Engineer: How can a small helical binder cover a patch of greasy side chains and exposed backbone while accommodating the charges around it? The target is a proteophosphoglycan from Alphaproteobacteria, possibly just one domain.

Target: MHIDRGGVWHYLNSPIGRKELVRLFSTVLRRDDDGDYWLITPAEVGRITVEDAPFLAVEMTVSGNGEEQIVTFRTNMDVLISVNDAHPIRVDINPDTDEPSPYLVMDGNIEALITRAVYYELVTLGHEKDGIFGIWSSGSFFSLGALSAKEAGT

Starting 84-residue minibinder: MRERLKELSEEEREALIDRLIEKFRELLQGDLGADDIEEARSIFSVLRELVRFSEDSRRYVLERLYEEYGDEDAVEFFEDRLSR

Co-folded model of the target and the binder:
């Protein structure tokens, strides 16, 4: 079984067309200590391949303001995850292209790739704190990587 | 394994099925290490033998999977995997 870069699940080299089945499989997806992904059920125990992340963060909502702001993502499986210390944002920077790959960390270190459109929306909430560009959520400050309004303005 | 299953009563096999499914649920709640994956594969192997052992055991496994997952298409998929 394979999850492609667009978050589409494939079985035997074909997309799985039944959304309810994909949603069920997404609930039994686990990540091991080595970072490999597995489906774990009484009837199926097998490693799966994931091109980037198994989920996408496809929508963002914001409540509150300042340090009491809460940023919440909706995944492509319709799960709502609020950004906090248990579910932080992690940004990888490609060392060759300087392109950011932003992720939401979910339970069990399972990740959702934040889509480009949602990431640009997220950046509009950003500001600098102690030389770090980031956002407040749930009482904590989360870095958005190397993007800096100060660097862009320099 | 079939010889060990013959030594159990039907009620003892049903209790075994219940414990195995509960054990899978517990594995999914913790951190997943190599020992947990091996345990999950061992549980799958025993459930597969129970499905093959008798029609009564097969029926009980499938009823418990439906109770656990609540989706007929998923249970049909699981039945296919356990019967191979």
């Amino acid at each position: 079984m394979h999850i492609d870069r667009g978050g589409v699940w494939h079985y035997l080299n074909s997309p799985i067309g039944r959304k309810e089945l994909v949603r069920l499989f997404s609930t039994v997806l686990r990540r091991d200590d080595d970072g490999d992904y597995w489906l774990i059920t009484p009837a199926e125990v097998g490693r799966i391949t994931v091109e980037d992340a198994p989920f996408l963060a496809v929508e963002m909502t914001v409540s509150g303001n300042g340090e009491e702001q809460i940023v919440t993502f909706r995944t492509n499986m319709d799960v709502l995850i609020s950004v906090n210390d248990a579910h932080p944002i992690r940004v990888d920077i490609n060392p060759d292209t300087d392109e950011p790959s932003p992720y939401l960390v979910m339970d069990g270190n399972i990740e959702a790739l934040i889509t480009r459109a949602v990431y640009y929306e997220l950046v509009t909430l950003g500001h600098e704190k102690d030389g770090i560009f980031g956002i407040w959520s749930s009482g904590s400050f989360f870095s958005l990587g190397a993007l800096s309004a100060k660097e862009a303005g320099t | 394994m079939r010889e060990r299953l013959k030594e159990l009563s039907e009620e003892e096999r049903e209790a075994l099925i219940d414990r195995l499914i509960e054990k899978f649920r517990e594995l999914l709640q913790g951190d997943l290490g190599a020992d947990d994956i091996e345990e999950a594969r061992s549980i799958f192997s025993v459930l597969r033998e129970l499905v093959r052992f008798s029609e009564d055991s097969r029926r009980y496994v499938l009823e418990r999977l439906y109770e656990e997952y609540g989706d007929e298409d998923a249970v049909e998929f699981f039945e296919d995997r356990l019967s191979r």

Analyst: Every structure and outcome here is computed, and no experiment supports the binding calls. Each variant is compared with the template, the best design so far.

Engineer: What comes of Leu28→Met with Tyr69→Phe?

Analyst: Predicted affinity is about unchanged, so the template stays. In binder helix 2, Met28 keeps the target's Ile40 but loses Arg30. In helix 4, Phe69 keeps the target's Thr41 but loses Leu24 and Pro42.

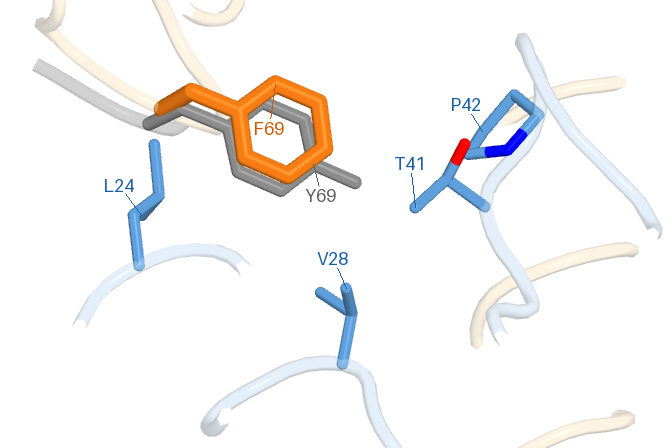
Tyr69→Phe near target Leu24, Val28, Thr41 and Pro42, with the old side chain gray, the new one orange and target residues blue. Dashes in these pictures mark polar contacts in a single prediction; a bond that most other predictions lack is treated as absent in the text.

Engineer: And Arg41→Ala with Leu65→Tyr?

Analyst: Predicted affinity is lower, and no reliable pose emerges. The template's Arg41, in helix 3, lies against target Trp38 and Val45, and its Leu65, in helix 4, against Pro42. Shortening one may remove packing, or enlarging the other may crowd it.

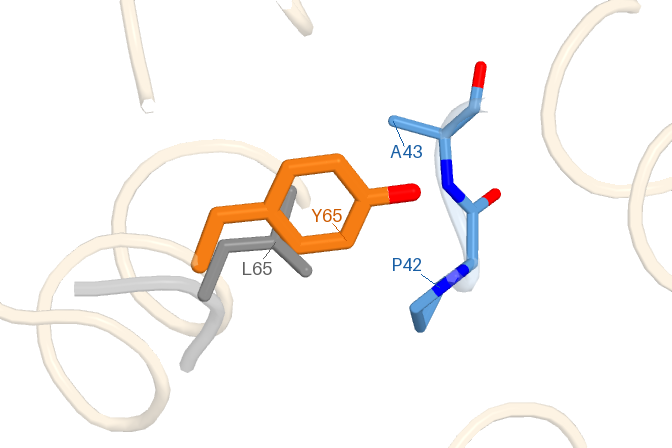
Leu65→Tyr beside target Pro42 and Ala43.

Engineer: What about Leu28→Ile and Leu82→Thr?

Analyst: The pair lowers predicted affinity and leaves the placement uncertain. Binder Leu28 covers target Arg30 and Ile40, while Leu82, in helix 5, covers Ala43. Both replacements branch close to the backbone, which may suit these helices less well.

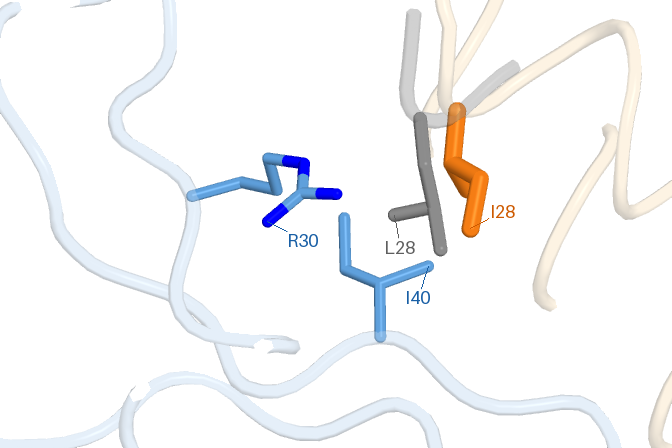
Leu28→Ile beside target Arg30 and Ile40.

Engineer: Take Glu63→Arg, Tyr69→Phe, Asp71→Ser and Phe78→Met together.

Analyst: Predicted affinity holds about level, and none is kept. Binder Phe69 and Met78 both lose the target's Thr41, though the first retains Leu24 and Pro42 and the second Ala43. Binder position 63 makes no lasting contact either way, and loop residue Asp71 has only glancing ones to give up.

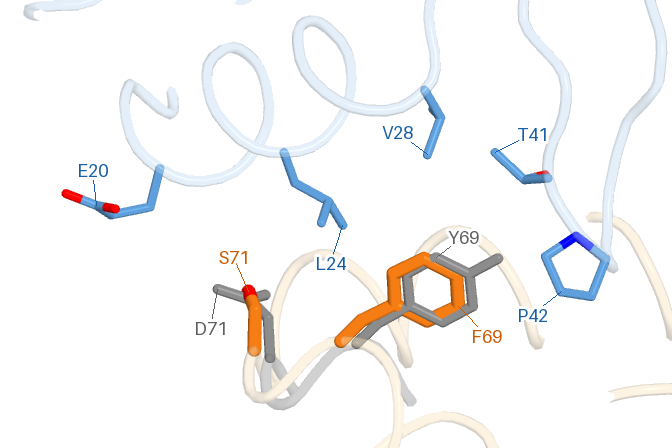
Tyr69→Phe and Asp71→Ser near target Glu20, Leu24, Val28, Thr41 and Pro42.

Engineer: How do Phe53→Leu and Phe78→Met fare?

Analyst: Predicted affinity is similar, though doubtful because the pose is unreliable, and the template stands. Its Phe53, in helix 3, has no stable target contact, while its Phe78, in helix 5, rests on target Thr41 and Ala43. What replaces that packing is unclear.

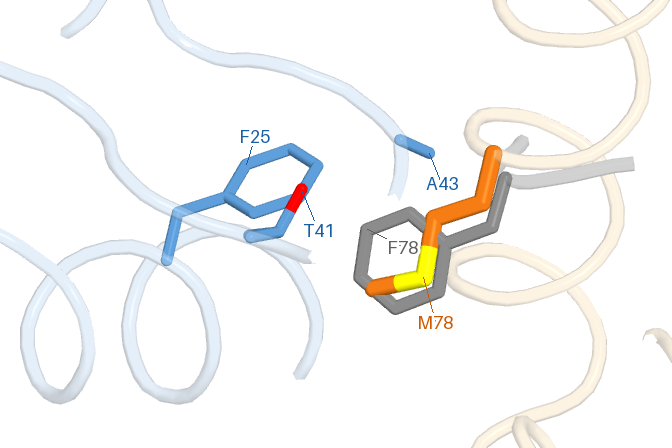
Phe78→Met near target Phe25, Thr41 and Ala43.

Engineer: Suppose we pair Leu28→Met with Phe44→Ala.

Analyst: Predicted affinity is much higher, and this becomes the template. Binder Met28 covers target Arg30 and Ile40, as leucine does. In helix 3, the Phe44 ring against target Ala43 gives way to a methyl that just grazes the Thr41 to Glu44 stretch. Binder Arg48 gains a hydrogen bond to Ala43's backbone, though some packing on target Trp38 and Val45 goes. Removing the ring plausibly lets the helix settle, but neither swap is tested alone.

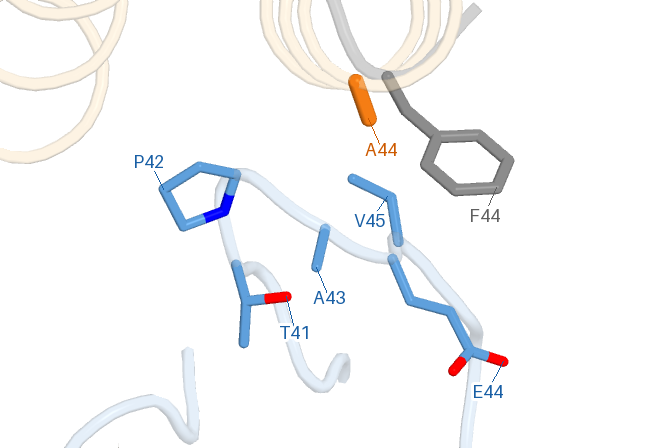
Phe44→Ala facing target Thr41, Pro42, Ala43, Glu44 and Val45.

Engineer: What happens with Leu47→Ala and Glu76→Met?

Analyst: They give lower predicted affinity. Leu47, in binder helix 3, presses on target Pro42, which alanine scarcely reaches. In helix 5, Met76 loses glutamate's faint touch on target Arg18. Uncovering the nonpolar proline ring seems the likelier cost, despite a new contact there from binder Ile21.

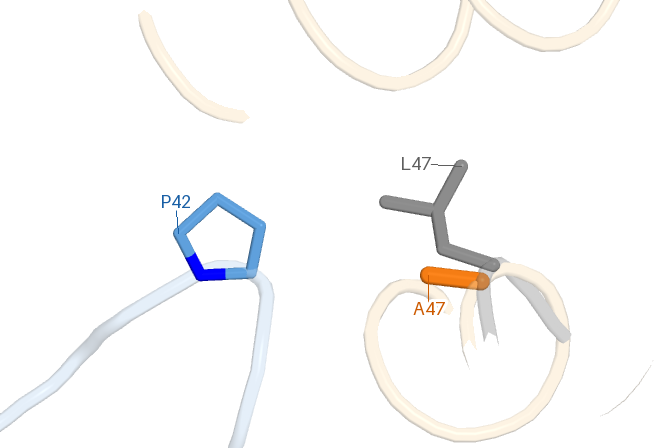
Leu47→Ala beside target Pro42.

Engineer: And Ile37→Leu with Arg81→Lys?

Analyst: Predicted affinity is higher, so both carry forward. Binder residue 37, in helix 3, moves from target Trp38 to Ile40. Lys81, in helix 5, preserves arginine's salt bridge to target Glu44 and adds packing on Tyr11 and Ala43. Binder Asp71 also pairs with target Arg18, and Met28 gains packing on target Val28 and trades its Arg30 packing for a backbone hydrogen bond. The benefit may come from this broader reseating.

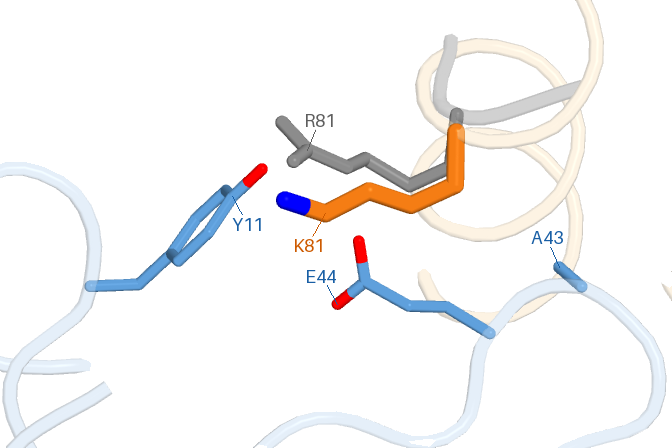
Arg81→Lys near target Tyr11, Ala43 and Glu44, with the old binder laid onto the new pose.

Engineer: Consider Ala44→Asn, Leu47→Met, Phe78→His and Leu82→Ile.

Analyst: Predicted affinity is far lower, with no dependable pose. In the template, these binder positions surround the target's Thr41, Pro42 and Ala43. Asparagine and histidine bring polar groups that may be costly to bury there, though no single swap can be blamed.

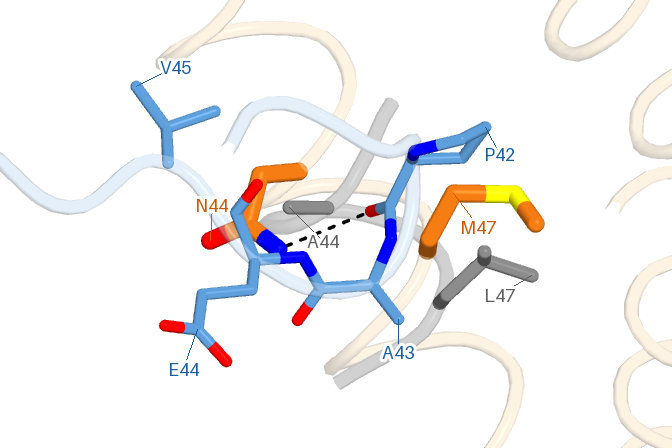
Ala44→Asn and Leu47→Met near target Pro42, Ala43, Glu44 and Val45.

Engineer: How about Leu32→Ile and Asp73→Glu?

Analyst: This variant has higher predicted affinity and takes over as template. In the binder's loop, Ile32 keeps leucine's packing on target Arg30 and Ile40. Glu73, in helix 5, retains the target's Leu21 contact and Arg18 salt bridge, and now also lies along that arginine, perhaps through its extra methylene. Binder Leu37 picks up target Trp38 too.

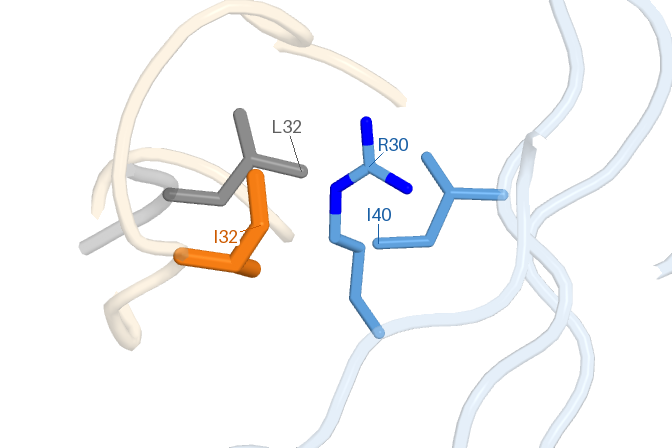
Leu32→Ile beside target Arg30 and Ile40.

Engineer: What follows from Phe24→Gln, Met28→Gln, Ile43→Val and Tyr69→His?

Analyst: Much lower predicted affinity, and no trustworthy placement. The template's Phe24 and Met28, both in helix 2, cover target Ile40, its Phe24 and Tyr69 cover Pro42, and its Ile43 only brushes that proline. Polar replacements probably give up much of this hydrophobic burial.

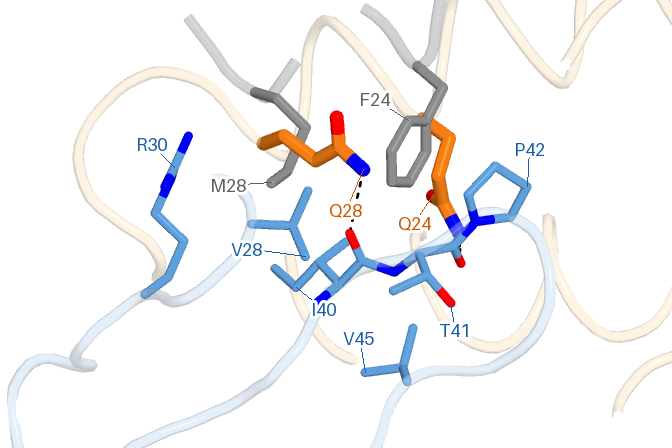
Met28→Gln and Phe24→Gln near target Val28, Arg30, Ile40, Thr41, Pro42 and Val45.

Engineer: And Glu76→Arg with Phe77→Tyr?

Analyst: Predicted affinity comes out lower. Tyr77, in binder helix 5, keeps the ring's packing on target Tyr11 and Phe25 and adds a hydrogen bond to Glu44. Binder position 76 has no lasting contact before or after. The contacts don't explain the drop.

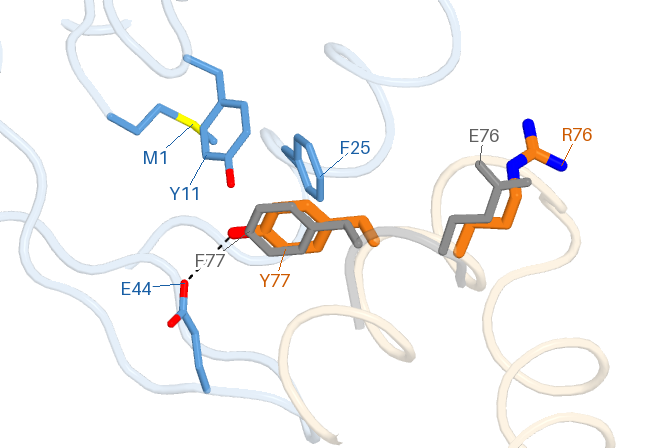
Phe77→Tyr and Glu76→Arg, shown with target Met1, Tyr11, Phe25 and Glu44.

Engineer: Take Phe24→Tyr, Leu65→Phe, Tyr69→Phe and Phe78→Leu.

Analyst: Together they give higher predicted affinity and form the new template. Binder Tyr24 keeps its packing on target Ile40, Thr41 and Pro42 and adds a hydrogen bond to Ile40's backbone. Binder Phe65, Phe69 and Leu78 keep their predecessors' partners, while Arg48 loses its hydrogen bond. A hydroxyl satisfying target backbone is an appealing explanation, but the swaps share the credit.

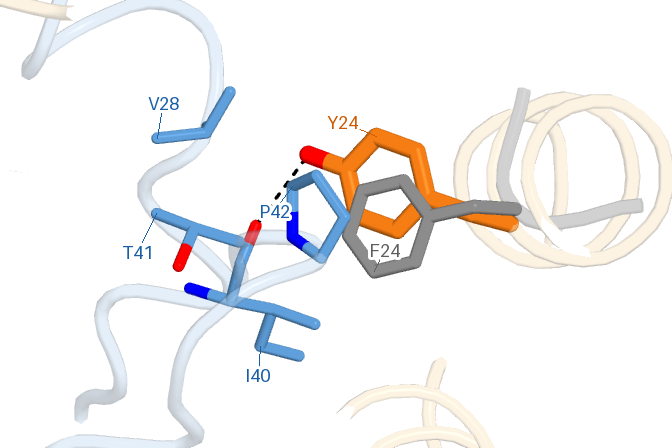
Phe24→Tyr near target Val28, Ile40, Thr41 and Pro42.

Engineer: What do Arg48→Lys and Arg84→Gln do?

Analyst: Predicted affinity hardly moves, and the template stays. Binder Arg48, in helix 3, by now only skims target Ala43, and lysine makes no lasting contact. Neither residue at the binder's tail engages the target, so little seems at stake.

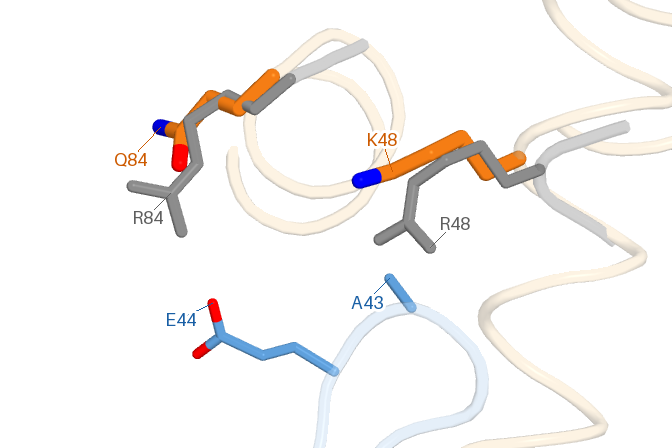
Arg48→Lys and Arg84→Gln, shown with target Ala43 and Glu44.

Engineer: What about Leu37→Asp, Leu47→Phe, Glu73→Gln and Leu78→Ala?

Analyst: Predicted affinity is far lower, and the pose is unresolved. Binder Asp37 puts charge where leucine covers target Trp38 and Ile40, and Gln73 cannot form the salt bridge to target Arg18. Binder Phe47 adds bulk near target Pro42, while Ala78 removes it near Thr41 and Ala43. Any of these could contribute.

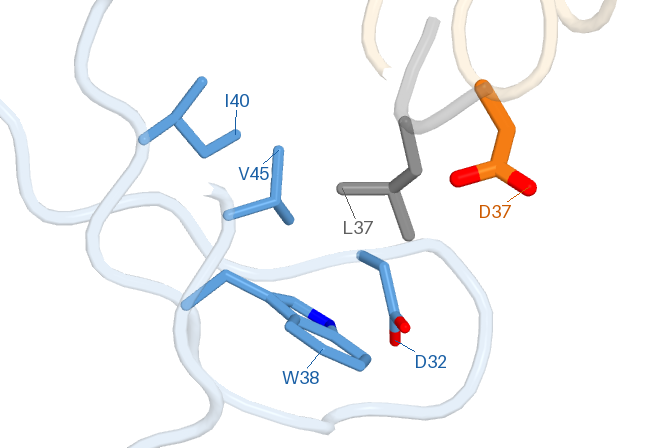
Leu37→Asp near target Asp32, Trp38, Ile40 and Val45, with the variant laid onto the earlier design's pose.

Engineer: And Asp71→Tyr with Arg84→Gly?

Analyst: Here predicted affinity is lower. Binder Asp71 pairs with target Arg18 and rests on Leu24, whereas tyrosine meets only Glu20. Binder position 84 stays disengaged. The lost salt bridge may matter in this template, although serine at 71 was tolerated in an earlier variant, when the template lacked that bridge.

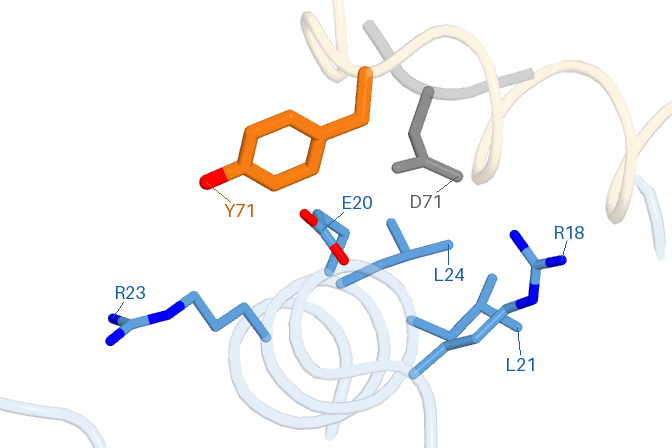
Asp71→Tyr near target Arg18, Glu20, Leu21, Arg23 and Leu24.

Engineer: Which design is best overall?

Analyst: The template carrying Phe24→Tyr, Leu28→Met, Leu32→Ile, Ile37→Leu, Phe44→Ala, Leu65→Phe, Tyr69→Phe, Asp73→Glu, Phe78→Leu and Arg81→Lys. Its predicted affinity is far higher than the starting design's, and its modelled interface is confident.

Final sequence: MRERLKELSEEEREALIDRLIEKYRELMQGDIGADDLEEARSIASVLRELVRFSEDSRRYVLERFYEEFGDEEAVEFLEDKLSR

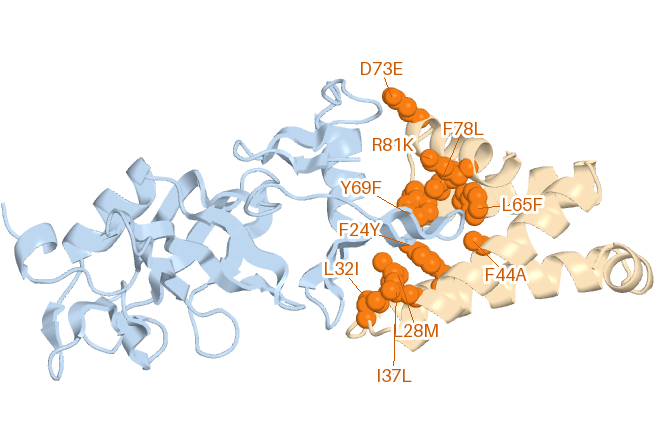
The final complex, with the target pale blue, the binder pale orange and side chains that differ from the start as orange spheres.

Engineer: So what does this target want from a binder?

Analyst: The predictions favor a close, largely nonpolar fit around the target's Ile40 to Ala43 stretch. Binder Met28, Ile32 and Leu37 cover Ile40, with Tyr24 bonding to its backbone. Binder Leu47, Phe65 and Phe69 surround Pro42, while a small Ala44 and aliphatic Leu78 and Leu82 meet Ala43. Binder Phe77 supplies a ring against target Tyr11 and Phe25. At the rim, they favor acids at binder 71 and 73 for target Arg18, and lysine at 81 for target Glu44.

They disfavor variants that put polar groups in the nonpolar core, shrink binder Leu47 or break the Arg18 pairing, and an extra hydrogen bond does not guarantee a gain. Because the swaps come in groups, each single-position preference remains an inference.